# Reading the interface of a minibinder for a bacterial HU protein

The target is a bacterial HU domain-containing protein, from a family known for binding and bending DNA.

Target sequence: MAIKFNVIERGEPGVVGGGTKKYYASPQMNGELDLEDLTKAIEKISTVSGADIRAVVYAMVDVMKDSLANGRIVRLGDLGSLRVSISSEGKATAEEVNASTIKGARVLFSPGKELKDMLKTVTYTRES

Starting minibinder, 82 residues: GKISPAAQAARVRRLGALAKLFFFFLYGSELTEERAAEVEEQFDEKTEEIVEKYKNVADDSEEVDGRIARDIVREFFKIINQ

The predicted pose of the binder on its target:
């Protein structure tokens, strides 16, 4: 298991004027695996239709969205978990805090144990 | 198109079986053998409840398939998170 990386040159982050140019590792992606590929493979070797596969996948996404929108943590087993995080303005008193105080929201992914353990053993190979 | 109650029941069971595979793919390694057996039994019981809800719906459109799949997945999430 190896993550390929390239070497890139850039100025120092956060230093006015860019500071001294330095060299950093940047990951080189090795393609992608998507659900369409998996769906087609399953459809070819079984009697399960692509329509059935898509119906379940869409349902999972839809149920996860509804749960997140209601402030629930969505736990996806070995994959990890999803949750909504918000940012807020600070106010001098509790009475000043209301929905308009919220500056934004994000969906955060927390990797599960299997993904974290994989990162402990992964190796790196310089591509360029 | 129109679909018989038996054919609709079979469709609900196929969608339930596929959802069960996805849930065990996601959660399987976190479950003890005892919990896995318990969860599988509850998944199967819930699928049969949903069969009863939909078997007399003569419509086999993608919209109905989507409703069935959403019911199944929603209930499976409840079961797995108990």
């Amino acid at each position: 298991m190896a993550i390929k990386f390239n070497v890139i040159e850039r100025g120092e982050p956060g230093v006015v004027g860019g500071g001294t140019k330095k060299y950093y590792a940047s990951p080189q992606m090795n393609g992608e695996l998507d659900l369409e590929d998996l769906t087609k493979a399953i459809e070819k070797i079984s009697t399960v239709s692509g329509a059935d596969i898509r119906a379940v996948v869409y349902a999972m996404v839809d149920v996860m969205k509804d749960s997140l929108a209601n402030g629930r943590i969505v736990r996806l087993g070995d994959l990890g978990s999803l949750r909504v995080s918000i940012s807020s303005e600070g106010k001098a008193t509790a009475e000043e805090v209301n929905a308009s105080t919220i500056k934004g929201a994000r969906v955060l992914f927390s990797p599960g144990k299997e993904l974290k353990d994989m990162l402990k053993t992964v190796t790196y190979t310089r591509e360029s | 198109g129109k679909i018989s109650p038996a054919a609709q029941a079979a469709r609900v069971r196929r969608l339930g079986a596929l959802a069960k595979l996805f849930f065990f793919f996601l959660y399987g390694s976190e479950l003890t053998e005892e919990r896995a057996a318990e969860v599988e039994e509850q998944f199967d019981e819930k699928t049969e409840e949903i069969v009863e809800k939909y078997k007399n719906v003569a419509d086999d459109s993608e919209e109905v398939d989507g409703r069935i799949a959403r019911d199944i997945v929603r209930e499976f999430f409840k079961i797995i998170n108990q």

The site is a largely hydrophobic helical surface around target V56, M60 and V63, flanked by acidic D52 and by a strand and loop spanning R75 to L79. The binder faces it with helix 1 (including positions 14 to 30) and helix 3 (including 65 to 77).

All structures and outcomes here are computed predictions, not binding measurements. Each design applies one or more swaps to the incumbent, the best binder so far, and is compared with it.

## 1. F to M at position 25

In what direction, if any, would this swap move binding?

Result: No direction; predicted binding stays put, and the incumbent remains. Both side chains only graze target D78, so there is apparently little to gain or lose.

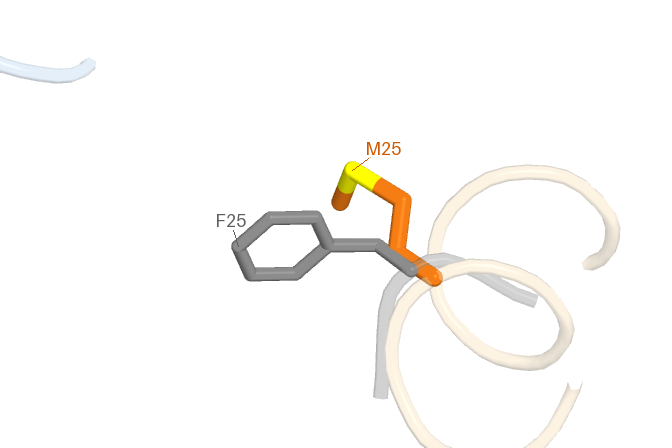
F to M at position 25, old side chain gray and new orange, with no target residue (blue in other close-ups) near enough to draw. Each close-up shows one of several predicted models, with close polar atoms joined by dashes; the discussion ignores those that don't recur across predictions.

## 2. L to A at position 26, Y to I at position 27

Does this pair favour or disfavour binding?

Result: It is predicted to disfavour binding. In the incumbent, binder L26 forms a backbone-to-backbone hydrogen bond with target D78, while binder Y27 hydrogen-bonds to the target's R75 backbone and rests against L76 and G77. The variant cannot be placed reliably, and neither swap can be blamed alone.

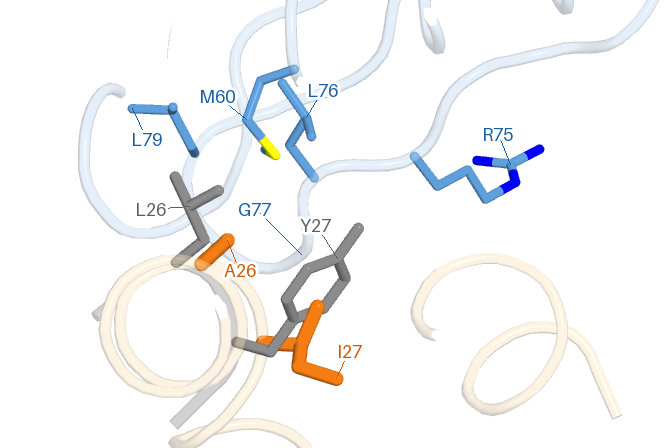
L to A at position 26 and Y to I at position 27, with target M60, R75, L76, G77 and L79.

## 3. V to L at position 73

What happens to binding in this design?

Result: It likely goes down. Binder V73 nestles among target A59, M60 and V63. Leucine may be too long for that space, though the variant yields no dependable arrangement to confirm this.

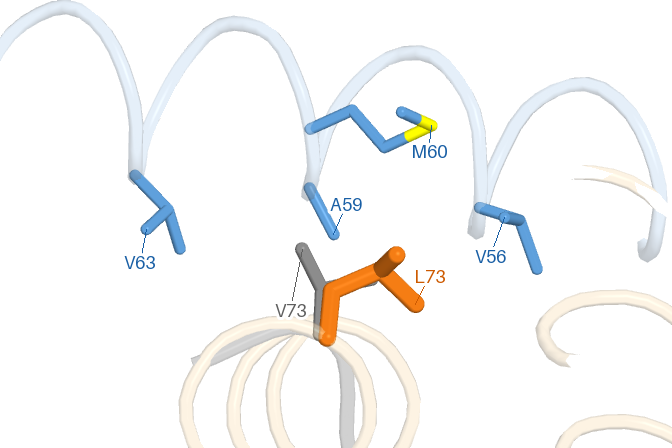
V to L at position 73, overlaid on the incumbent's pose, with target V56, A59, M60 and V63.

## 4. S to G at position 29

Which way, if any, would this swap move binding?

Result: Neither way, by prediction, so serine stays. Binder S29 hydrogen-bonds to target D78, whereas glycine hardly reaches it. The bond seems dispensable, perhaps because water can replace it.

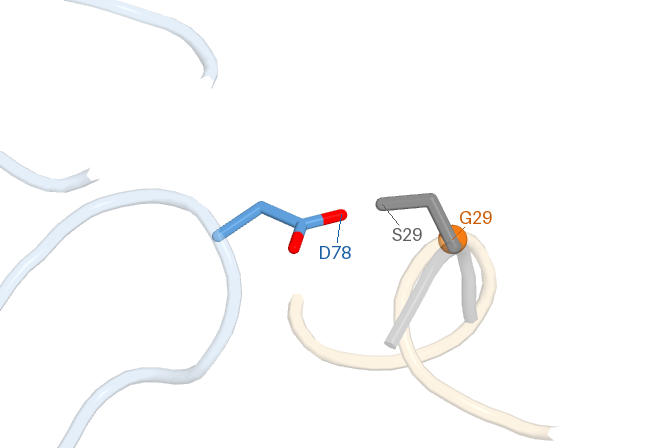
S to G at position 29, with target D78.

## 5. A to L at position 19, S to Y at position 29

Do these swaps favour or disfavour binding?

Result: They disfavour predicted binding. Binder A19 originally skims target V56, and binder S29 hydrogen-bonds to target D78. Either larger replacement could crowd the interface, but the variant's placement is too uncertain to tell.

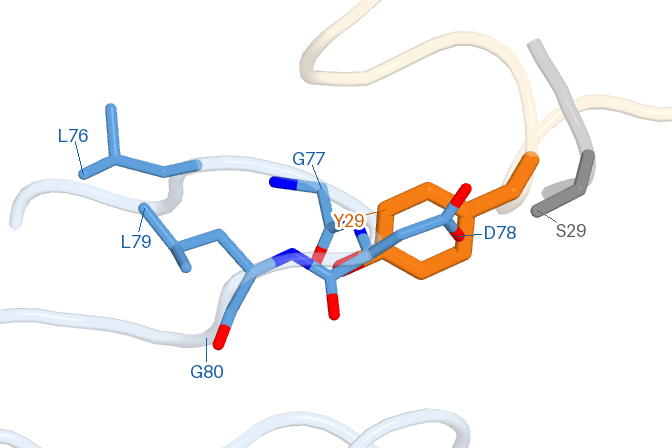
S to Y at position 29, overlaid on the incumbent's pose, with target L76 through G80.

## 6. F to V at position 77

What happens to binding after this swap?

Result: It is expected to fall. Binder F77 lies against target V63, M64 and L76, linking helix and strand. No trustworthy complex emerges with valine, which is probably too short to span this hydrophobic patch.

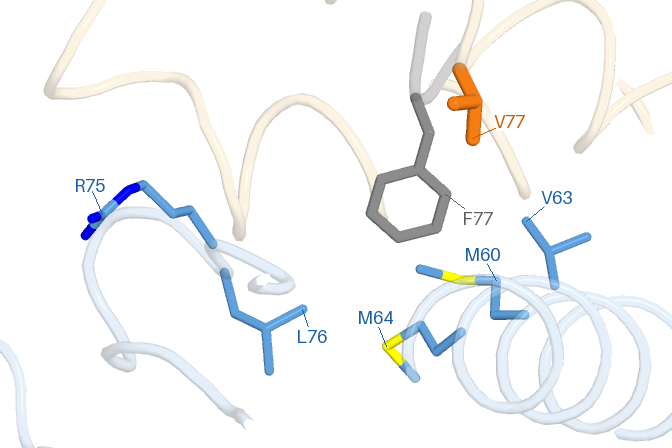
F to V at position 77, with target M60, V63, M64, R75 and L76.

## 7. R to Y at position 14, F to K at position 25

In what direction, if any, would this pair move binding?

Result: Downward, by prediction, with no clear docking position. Tyrosine cannot reproduce the salt bridge from binder R14 to target D52, and lysine adds charge where binder F25 only brushes target D78. Losing the bridge is a plausible cause, but is not tested alone.

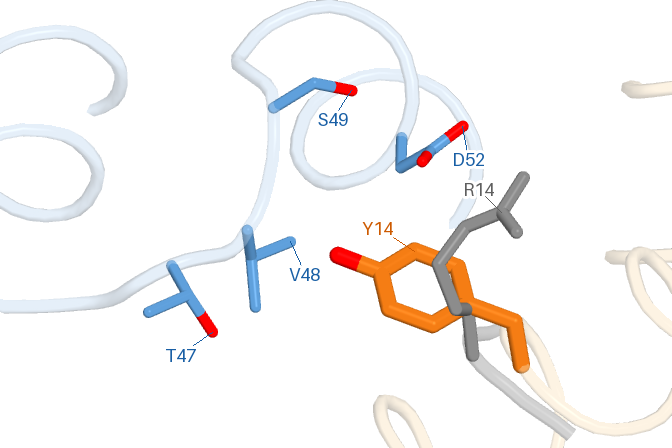
R to Y at position 14, with target T47, V48, S49 and D52.

## 8. F to L at position 22

Does this swap favour or disfavour binding?

Result: It favours predicted binding, and this design becomes the incumbent. Binder F22 presses on target V56, V57 and M60. Leucine keeps only M60, which binder F23 and F77 now also meet. A smaller hydrophobic side chain may let its neighbours settle closer.

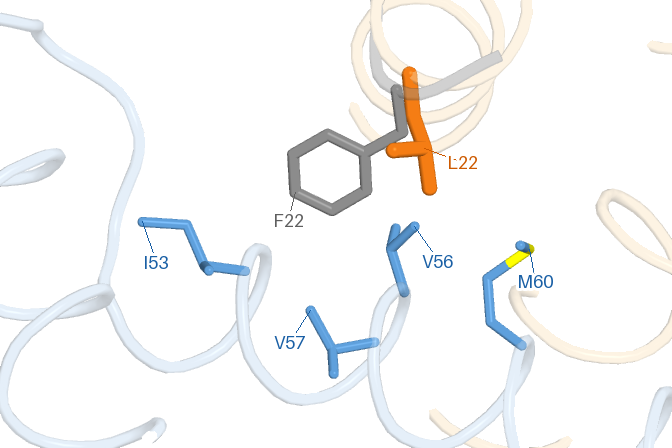
F to L at position 22, with target I53, V56, V57 and M60.

## 9. L to T at position 18

What happens to binding in this design?

Result: Predicted binding rises sharply, and T18 joins L22 in the incumbent. Threonine meets the same target residues as leucine: V48, D52, I53 and V56. Nearby, binder A19 gains target V56, binder L21 gains target V48, and binder L22 moves from target M60 to V56. The compact side chain probably lets helix 1 seat more snugly.

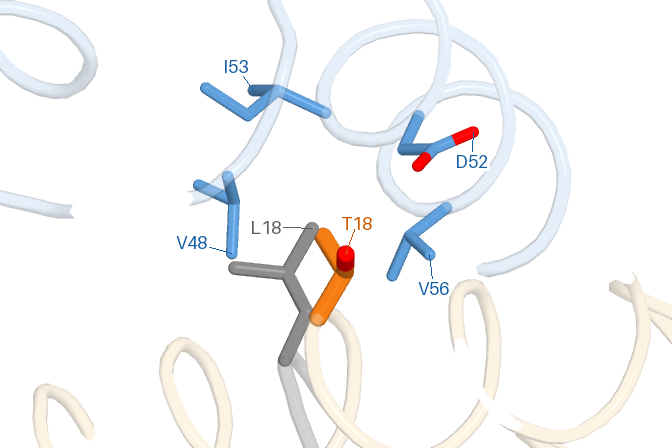
L to T at position 18, with target V48, D52, I53 and V56.

## 10. F to M at position 25, D to K at position 65

Which way, if any, would these swaps move binding?

Result: Upward, by prediction, and both enter the incumbent. Binder F25 only skims target I45, whereas flexible M25 rests on target I42. Binder D65 has no lasting partner, whereas K65 forms a salt bridge with target D52. The neutral outcome of design 1 points toward lysine, but methionine's surroundings have since changed, so either may contribute.

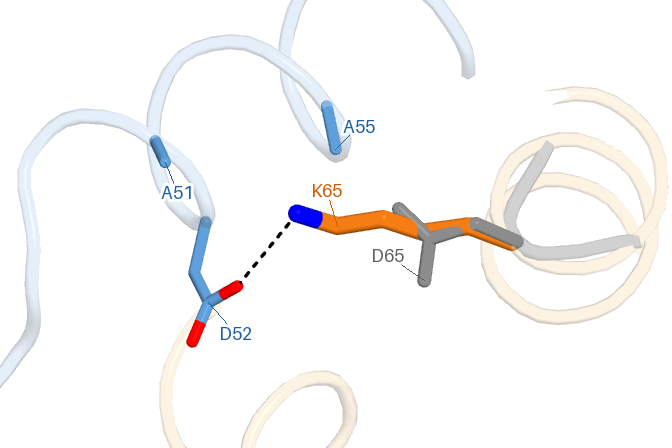
D to K at position 65, with target A51, D52 and A55.

## 11. L to I at position 15

Does this swap favour or disfavour binding?

Result: It is predicted to do neither, and leucine stays. Binder L15 leans on target D52, while isoleucine lightly touches D52 and V56. A similarly sized hydrophobic residue appears adequate despite looser contact.

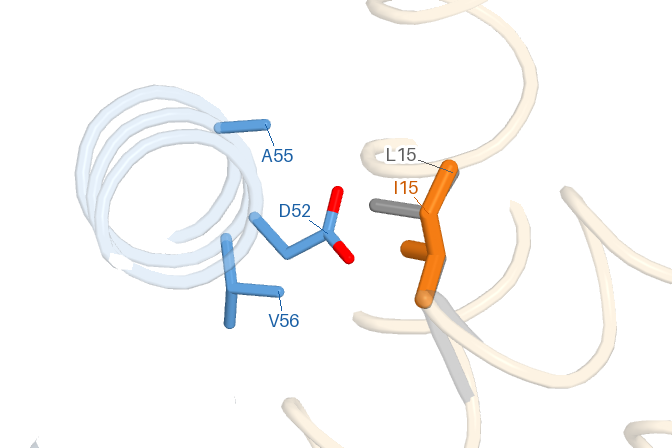
L to I at position 15, with target D52, A55 and V56.

## 12. A to I at position 19, A to I at position 69

What happens to binding with this pair?

Result: Modelled binding drops steeply. Binder I19 keeps alanine's contact with target V56. Binder I69 presses on target A55 and V56, where alanine merely grazes A55 and A59. However, binder L15 and T18 lose target D52, and T18 also loses target I53. Bulk at either position, or both, may wedge helix 1 away.

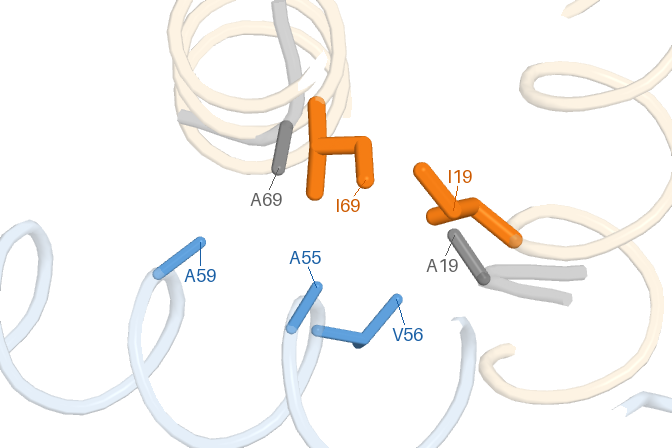
A to I at positions 19 and 69, with target A55, V56 and A59.

## 13. L to N at position 15

In what direction, if any, would this swap move binding?

Result: Downward, as modelled. Leucine's packing against target D52 gives way to faint contact with D52 and V56. Binder A19 loses target V56, binder Y27 stops packing against target R75, and binder K65 loses its salt bridge, although binder S29 gains a backbone hydrogen bond to target D78. Since isoleucine is tolerated with equally faint contact, asparagine's polarity is the likelier problem.

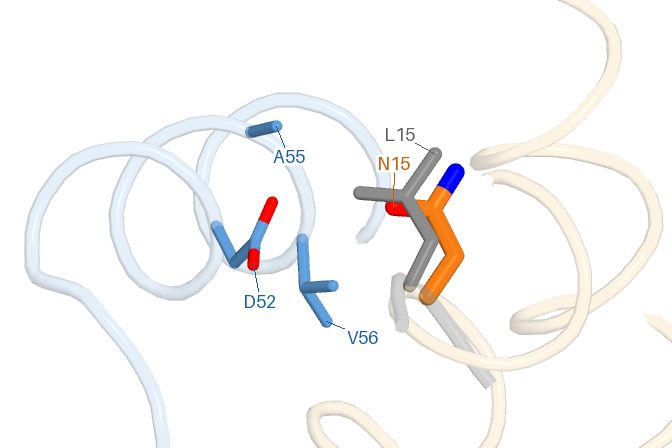
L to N at position 15, with target D52, A55 and V56.

## 14. L to Y at position 22, F to L at position 23

Does this pair favour or disfavour binding?

Result: It strongly disfavours predicted binding. Binder Y22 adds target I53, V57 and M60 to leucine's I42 and V56, while position 23 loses its slight touch on M60. Binder L21 and Y27 lose packing against target V48 and R75, respectively. Binder F77 trades target M64 for M60, and binder S29 gains a backbone hydrogen bond to target D78. Design 8 suggests that an aromatic ring at 22 disturbs the fit, but L23 may share responsibility.

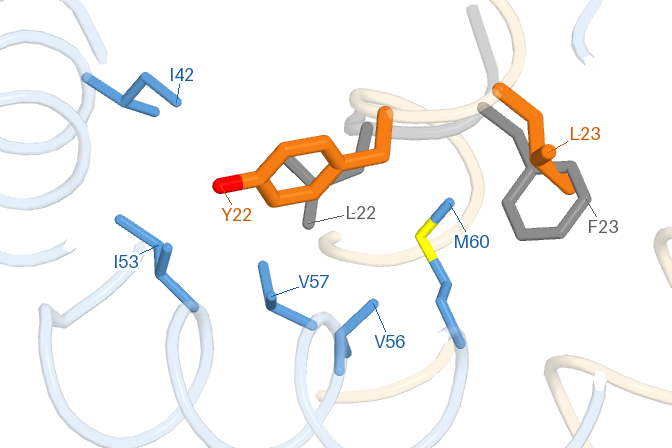
L to Y at position 22 and F to L at position 23, with target I42, I53, V56, V57 and M60.

## 15. G to R at position 66

What happens to binding in this design?

Result: It likely stays put, and glycine remains. Neither residue engages the target consistently, so the added charge apparently goes unused. Binder R70 loses contact with target A59 at no evident cost.

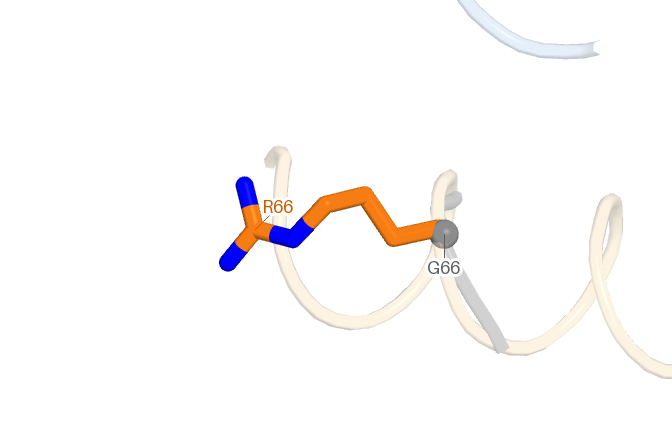
G to R at position 66, with no target residue near enough to draw.

## 16. R to W at position 74

Which way, if any, would this swap move binding?

Result: Neither way; computed binding holds level, and arginine stays. Tryptophan lies against target V63, which binder R74 scarcely reaches. The contacts do not explain why this brings no benefit.

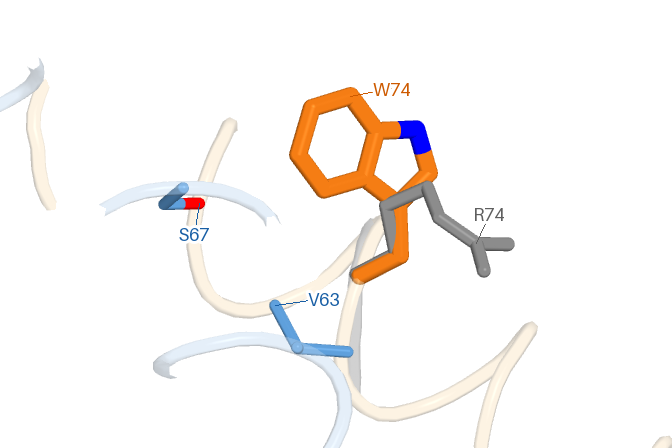
R to W at position 74, with target V63 and S67.

## 17. E to Q at position 30

Does this swap favour or disfavour binding?

Result: It does neither in the prediction, and glutamate stays. Binder E30 sits against target G77, near the like charge of D78. Glutamine removes that charge, contacts both residues, and hydrogen-bonds to D78 and the G77 backbone. These bonds may simply replace ones made with water.

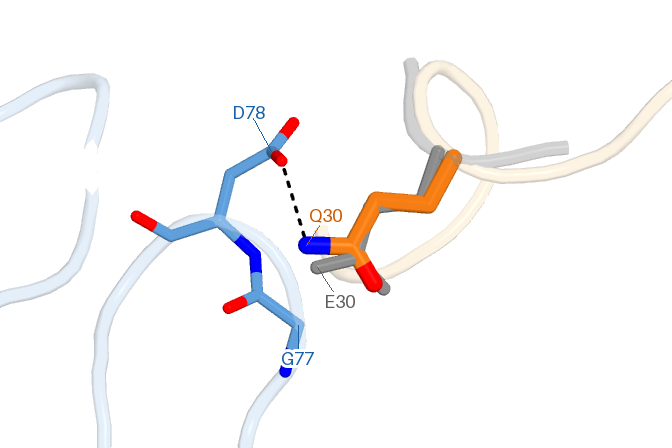
E to Q at position 30, with target G77 and D78.

## 18. T to L at position 18

What happens to binding when leucine returns?

Result: It is expected to fall sharply. Position 18 still meets target V48, D52, I53 and V56, but binder A19, L21 and L22 lose target V56, V48 and I42, respectively. New contacts, from binder L22 to target M60 and from binder K65 and A69 to target A55, do not compensate. As in design 9, size here seems to govern how the whole helix sits.

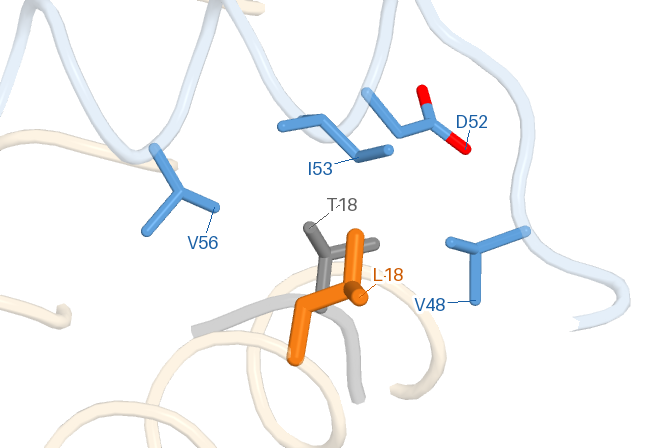
T to L at position 18, with target V48, D52, I53 and V56.

## 19. L to Q at position 21

In what direction, if any, would this swap move binding?

Result: No direction; predicted binding is about the same, and leucine stays. Glutamine preserves the contact with target V48 and adds a hydrogen bond to target T47. This loop seems to accept either a polar or a nonpolar partner.

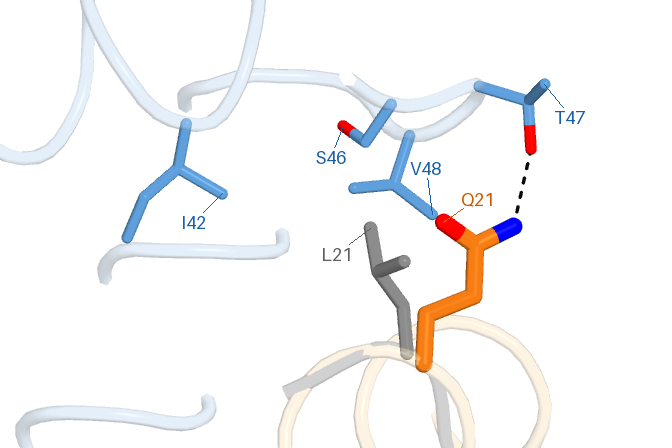
L to Q at position 21, with target I42, S46, T47 and V48.

## What this target wants from a binder

Design 10 is the best overall, with far better predicted binding than the start and a confidently modelled interface. It carries L to T at position 18, F to L at position 22, F to M at position 25 and D to K at position 65.

Final sequence: GKISPAAQAARVRRLGATAKLLFFMLYGSELTEERAAEVEEQFDEKTEEIVEKYKNVADDSEEVKGRIARDIVREFFKIINQ

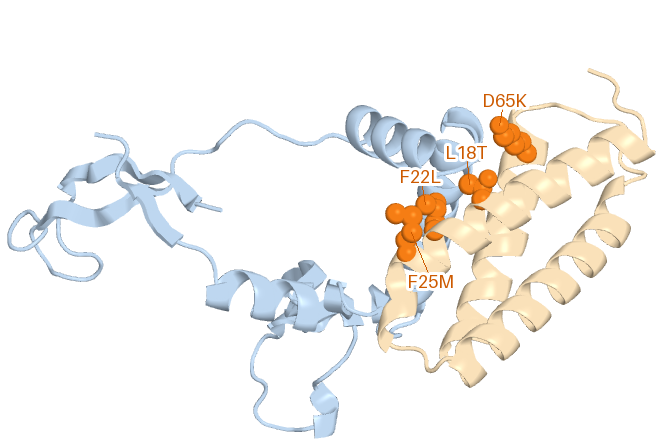
The final complex, target pale blue and binder pale orange, with side chains that differ from the start as orange spheres.

On binder helix 1, the predictions favour compact threonine at 18 against target V48, D52, I53 and V56, leucine over an aromatic ring at 22, and a hydrophobic residue at 15. On helix 3, they favour valine at 73 and a large hydrophobic ring at 77, around target V63.

The best model also places binder R14 and K65 in salt bridges with target D52, binder R70 in one with target D62, binder M25 against target I42, and binder L26 and Y27 along the target's strand and loop. Their individual contributions remain unresolved.

The predictions argue against leucine at 18 or 73, asparagine at 15, valine at 77, and enlarging 19 and 69 together. Extra contacts at 21, 30 and 74 bring no computed gain. Overall, they favour side chains that let both helices sit close over those that simply touch more of the target.